# A helical minibinder against an ABC-type dipeptide transporter

The starting design was a 64-residue minibinder that laid its first and third helices against a mostly helical patch of its target, an ABC-type dipeptide transporter from Enterobacteriaceae. The target sequence may represent just one domain of that protein.

Target: MRRVRGADLAMIFQEPMTSLNPVFTIGEQIAESLRLHQGLGREEALRAAKRMLDQVRIPQAEEMLSRYPHQLSGGMRTRVMIAMALSCRPAGVDSR

Starting design: PSPAERKARIERRMIMLFVRWLEARARGDKRAMARIERKLERYADQLPDTYESIKELIEELKAQ

In silico complex, binder last:
């Protein structure tokens, strides 16, 4: 299996519809994307994942990290999918 | 395509439109932002919850 560059991962998310992976929590999926693109350790990737959920105005972002896709309301799922799309951007994580 | 598959395709398009809206905002391109907002509105009846979530984010970001 070839390694996927961060820019290539962003293109993958622009491909035909890819649902959130139902076997992983929200936090695991976002953190994995951040680890892939940013080289972050596990703890820092989880903190960054929480910040991305905060950016899309998910209340109780810390609690959201441990939920699975089927536990989300439609509106919350949309916001999580936006955060996921943002986490794959190769231009680096800018706190602003 | 099934109704669920059609909704998933529309949802993905709306999410990617919003990502493009964020890029346009970052470069100050207000015309692109307005065009994208109109494109998103086309889907409001098909996916109203998705549209309302994205519209709320847009309004919050405009207000800073």
């Amino acid at each position: 299996m070839r390694r996927v560059r961060g820019a290539d991962l962003a293109m993958i998310f622009q491909e035909p519809m890819t649902s959130l992976n139902p076997v992983f929590t929200i936090g695991e999926q976002i953190a994995e994307s951040l680890r892939l693109h940013q080289g972050l350790g596990r703890e820092e990737a989880l903190r960054a994942a929480k910040r991305m959920l905060d950016q899309v105005r998910i209340p109780q972002a810390e609690e959201m990290l441990s939920r699975y896709p089927h536990q989300l309301s439609g509106g919350m799922r949309t916001r999580v999918m936006i955060a996921m799309a943002l986490s794959c951007r190769p231009a680096g994580v800018d706190s602003r | 395509p099934s109704p669920a598959e059609r909704k998933a395709r529309i949802e993905r398009r709306m999410i990617m439109l919003f990502v493009r809206w964020l890029e346009a905002r970052a470069r100050g391109d207000k015309r692109a932002m307005a065009r994208i907002e109109r494109k998103l509105e086309r889907y409001a009846d098909q996916l109203p919850d998705t549209y309302e979530s994205i519209k709320e984010l847009i309004e919050e970001l405009k207000a800073q």

On binder helix 1, E11 formed a salt bridge with target R77 and leaned on M81, while I15, F18 and L22 covered the target's hydrophobic M81, I82 and L86. On helix 3, T50, S53 and I54 gathered around target T78, and L57 nestled against target V56, R57 and R79. Binder E56 and E60 paired with target R79 and R57, respectively.

All structures and binding effects described here were inferred by computation, and none was observed experimentally. Each variant was built on the best design so far, the incumbent, and compared with it.

## The middle of helix 3 and the face of helix 1

The first mutation, L57A, shortened the binder leucine that lay against target V56, R57 and R79. Carrying it, the binder was predicted to attach less firmly, and the starting design stayed. The variant could not be placed reliably on the target, so its contacts were unknown. Alanine was probably too short to fill the space between the valine and the nonpolar stems of the arginines.

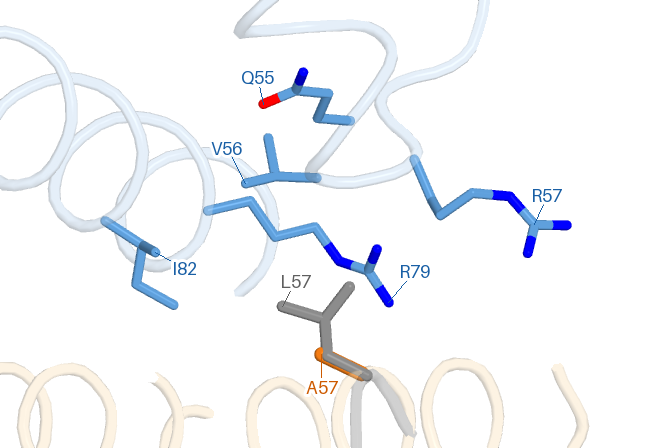
L57A, with the variant overlaid on the earlier pose, showing the old side chain in gray, the new one in orange and target Q55, V56, R57, R79 and I82 in blue. The close-ups each come from a single predicted structure, whose polar contacts are dashed; some don't hold up in repeat predictions, and the text doesn't count them.

V19Y put an aromatic ring on helix 1, where valine had only grazed target A85. With this mutation, predicted binding went down, and valine was kept. The tyrosine did reach target L86 and R89, so the added contacts did not explain the result. Accommodating the ring may have cost more than those contacts returned.

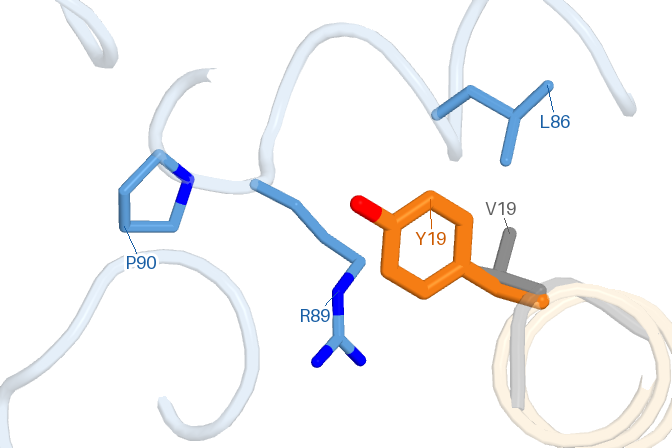
V19Y beside target L86, R89 and P90, with the old binder overlaid on the new pose.

Next came R12H, at a binder arginine that brushed target P16 and T18. Relative to the incumbent, the computed affinity was raised, and the mutation was carried forward. Histidine made only glancing contact with target T18, leaving no obvious new interaction to credit. One possibility was that shedding a long, positive side chain helped near an arginine-rich surface.

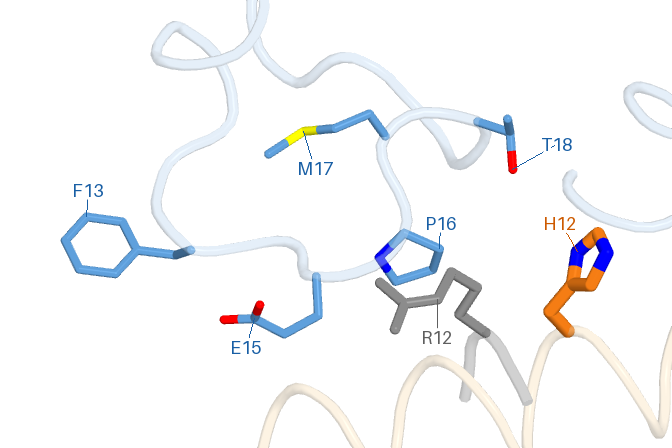
R12H beside target F13, E15, P16, M17 and T18.

On that background, F18A removed the binder ring that rested on target I82. With alanine there, the binder was expected to hold on more firmly, and the design with both R12H and F18A became the incumbent. A18 still touched I82, which suggested that a methyl group was enough and might let the helix settle more comfortably. The gain came even though binder R25 now lay near target R57, a normally unfavorable meeting of positive charges.

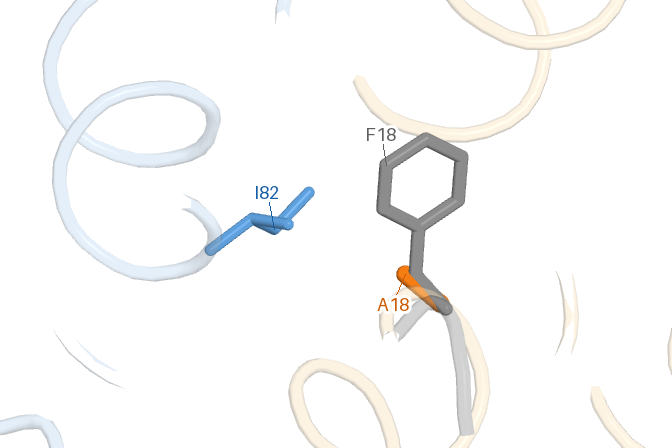
F18A beside target I82, with the old binder overlaid on the new pose.

## Around target R57

L61Q swapped a leucine late in helix 3, which lay against target R57, for a polar amide. Modelled binding fell, and the mutation was dropped. The glutamine hydrogen-bonded to the backbone of target Q55, binder E56 regained its salt bridge with target R79, and binder R25 no longer sat close to target R57. All of that looked favorable, so the likeliest reading was that leucine's nonpolar packing on the arginine had been worth more.

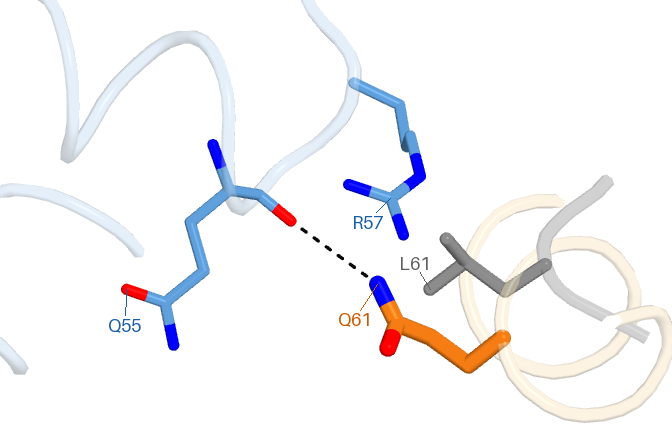
L61Q beside target Q55 and R57.

Q64G stripped the side chain from the binder's terminal residue, which had hydrogen-bonded to target R57. Predicted affinity was neither clearly raised nor lowered, and the incumbent stood. Glycine kept no lasting contact with the target. A hydrogen bond from a presumably mobile chain end, in competition with water, may have been worth little.

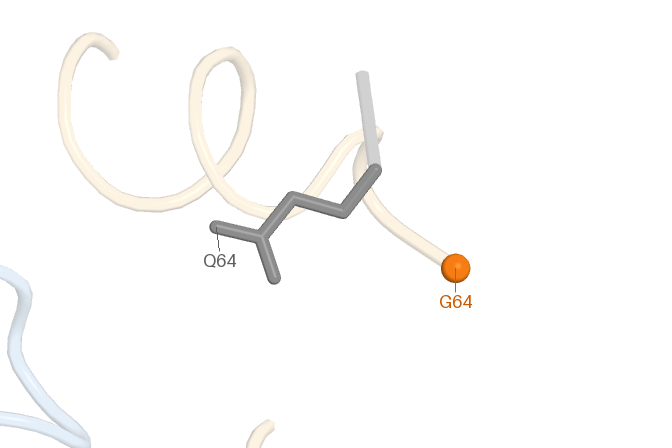
Q64G, with the old binder overlaid on the new pose and no target residue near enough to draw.

L57M returned to the binder leucine among target V56, R57 and R79. Carrying methionine, the binder was predicted to attach about as firmly as before, so leucine stayed. M57 touched target V56 and I82. Meanwhile, target R57 picked up packing from binder E60, lost its hydrogen bond with binder Q64 and was no longer close to binder R25. Unlike alanine, methionine apparently supplied enough hydrophobic bulk for this spot.

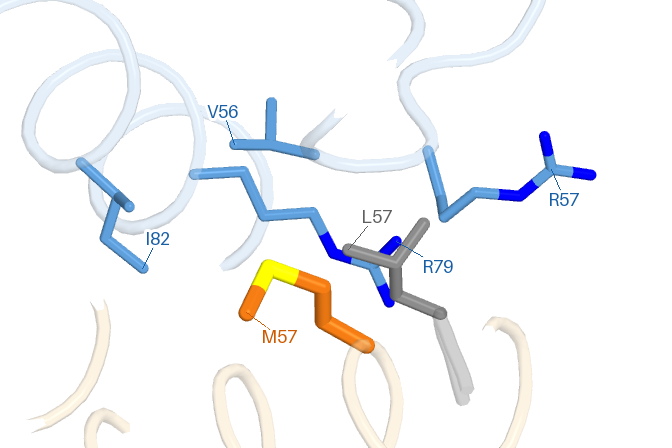
L57M among target V56, R57, R79 and I82.

## Where helix 1 meets the target loops

H12N changed the binder histidine that, in the current incumbent, hydrogen-bonded to target T18. Computed binding stayed put, and histidine was retained. Asparagine made a hydrogen bond to the same threonine and also packed against it. The position seemed content with either of these compact polar side chains, both shorter and less positive than the original arginine.

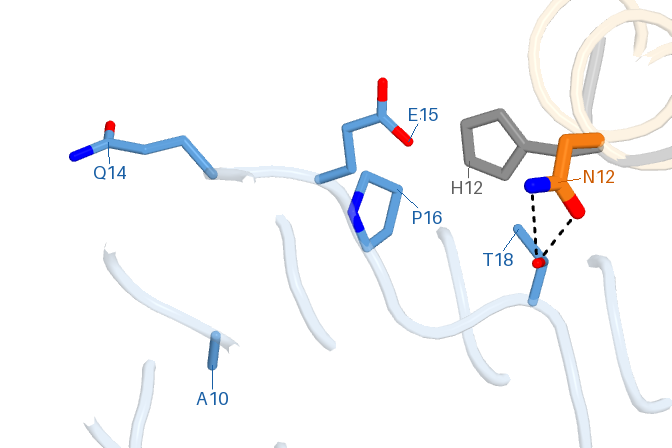
H12N beside target A10, Q14, E15, P16 and T18.

Farther along the helix, E23W replaced a glutamate that formed a salt bridge with target R89. Against the incumbent, the expected affinity was essentially unchanged, and the mutation was not adopted. Tryptophan lay against R89, while binder V19 lost its own contact with that residue. Aromatic rings often pair well with arginine, and the new packing may have roughly repaid what was lost.

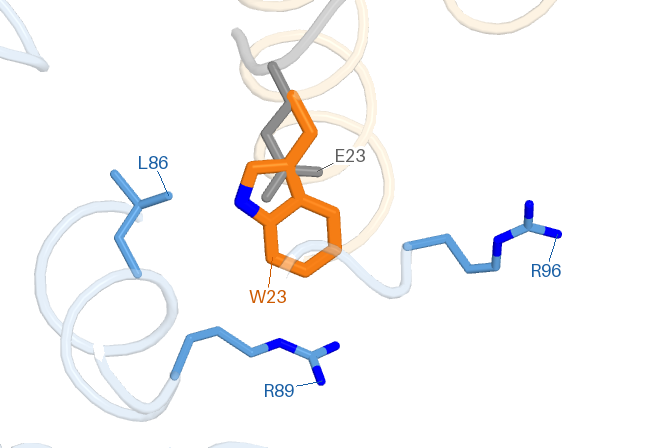
E23W beside target L86, R89 and R96.

## Helix 3 along target T78 and R79

S53A took the hydroxyl off a binder serine that sat against target T78. The resulting binder was modelled as attaching with about equal firmness, and serine remained. Alanine kept the T78 contact and also touched target G75, suggesting that the fit here did not depend on the hydroxyl.

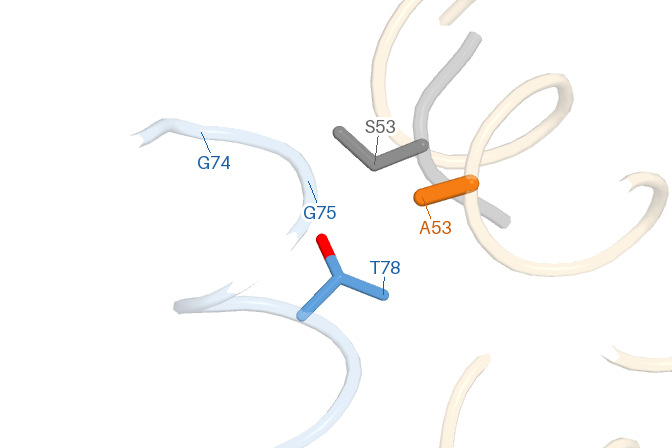
S53A beside target G74, G75 and T78.

E56N shortened and neutralized a binder glutamate that by now only skimmed target R79. Predicted binding held level, so the incumbent was unchanged. Asparagine was just as marginal a neighbor of R79. With the starting design's salt bridge already absent, there was probably little to lose.

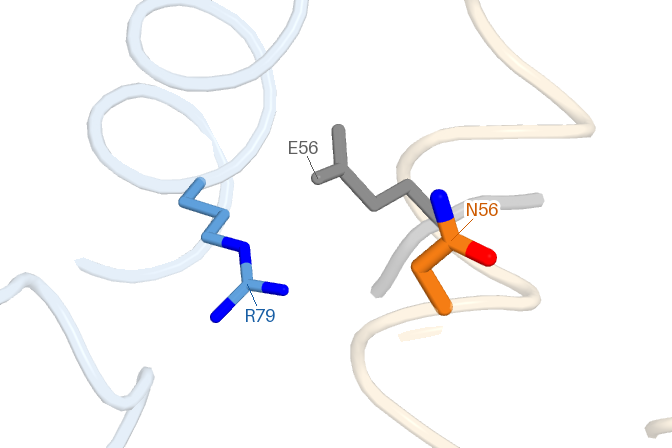
E56N beside target R79.

One helical turn along, E60Q removed the charge from the glutamate that did form a salt bridge with target R79 in the incumbent. The computed affinity moved neither up nor down appreciably, and glutamate stayed. Glutamine hydrogen-bonded to the same arginine, and that neutral interaction seemed an adequate substitute for the ion pair.

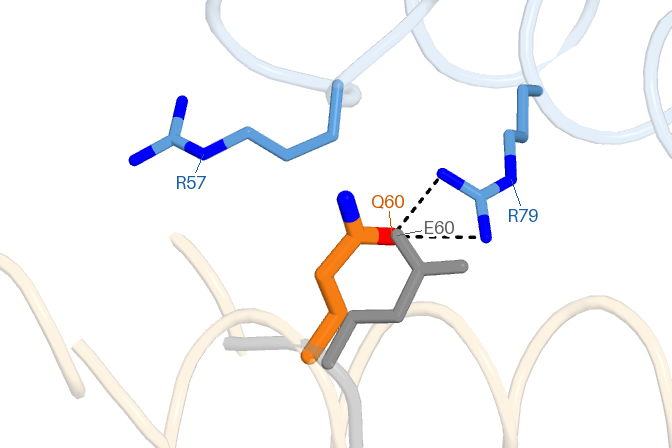
E60Q beside target R57 and R79.

L57R introduced a positive charge in place of the binder leucine that contacted target V56, R57 and R79. Carrying this mutation, the binder was predicted to attach far less firmly, and it was discarded. No dependable bound arrangement emerged, so the explanation rested on the incumbent's geometry. The new arginine would likely have given up hydrophobic packing while pushing its charge between the target's own arginines.

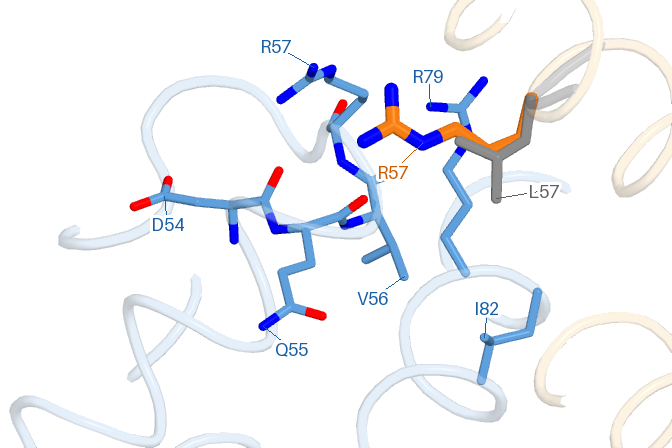
L57R, with the variant overlaid on the earlier pose, among target D54, Q55, V56, R57, R79 and I82.

T50V exchanged a hydroxyl for a methyl group on a binder threonine that had once hydrogen-bonded to target T78 but now scarcely reached it. Modelled binding stayed about where it was, and threonine was kept. Valine also only brushed T78, and elsewhere binder E23 gained packing against target R89. Position 50 appeared too peripheral for this swap to matter.

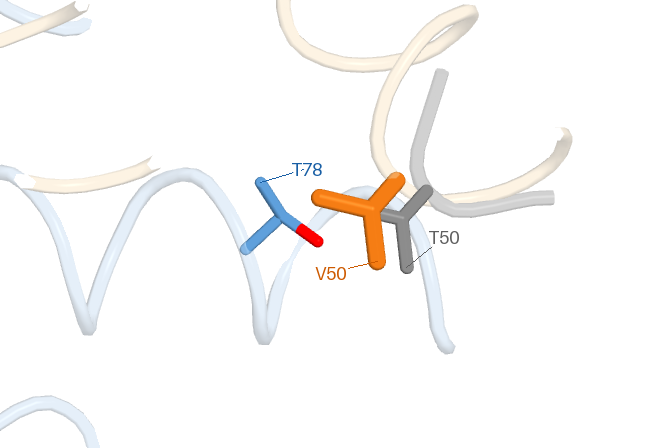
T50V beside target T78.

## The target helix from G74 to M81

E11M altered the helix 1 glutamate that paired with target R77 and rested on target M81. Relative to the incumbent, predicted affinity was about the same, and the mutation was left behind. Methionine preserved the M81 contact without the salt bridge. Either the ion pair contributed little, or a more hydrophobic neighbor for M81 made up for it.

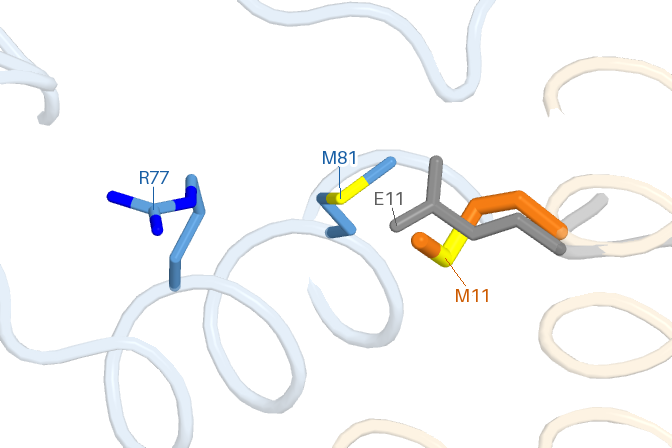
E11M beside target R77 and M81.

S53N placed a larger polar group where the binder's serine met target T78. With asparagine, the binder was expected to hold on about as firmly, and the incumbent remained. N53 hydrogen-bonded to target T78 and the backbone of G74, and packed against G75 and T78, but binder I54 lost its contact with T78. That loss, along with the cost of pulling water off the amide, may have cancelled the gains.

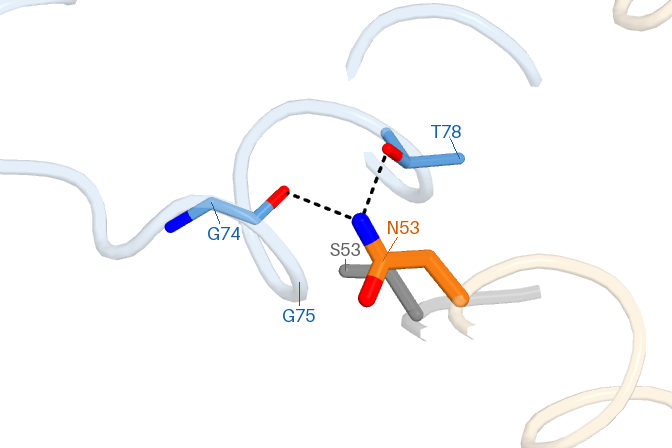
S53N beside target G74, G75 and T78.

## The interface as a whole

The best design carried R12H and F18A. It was predicted to bind far better than the starting design, and its interface was modelled with confidence.

Final design: PSPAERKARIEHRMIMLAVRWLEARARGDKRAMARIERKLERYADQLPDTYESIKELIEELKAQ

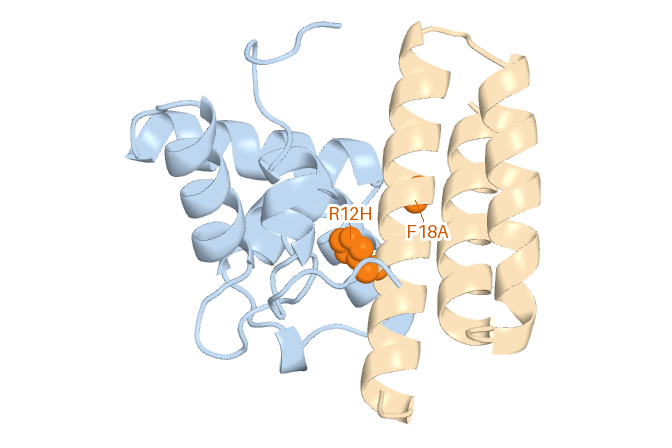
The whole final complex, with the target in pale blue, the binder in pale orange and the side chains changed by R12H and F18A as orange spheres.

The predictions favored a hydrophobic center with carefully sized side chains. On helix 1, binder I15, A18 and V19 covered target M81, I82 and L86. Alanine was preferred to phenylalanine at 18 and valine to tyrosine at 19, while I15 was never varied. On helix 3, position 57 needed a substantial nonpolar residue, leucine or methionine, beside target V56, and position 61 did better with leucine than glutamine against target R57. Binder I54, also untested, supplied packing on target T78.

Around that center, the predictions favored a compact polar residue, histidine or asparagine, at binder position 12 facing target T18. Positions 11, 23, 50, 53, 56, 60 and 64 tolerated the individual substitutions tried, even when a salt bridge or hydrogen bond disappeared. The choices to avoid were bulky aromatics at 18 and 19, arginine at 12, a polar replacement for the packing at 61, too small a residue at 57 and, above all, a positive charge at binder position 57 among the target's arginines.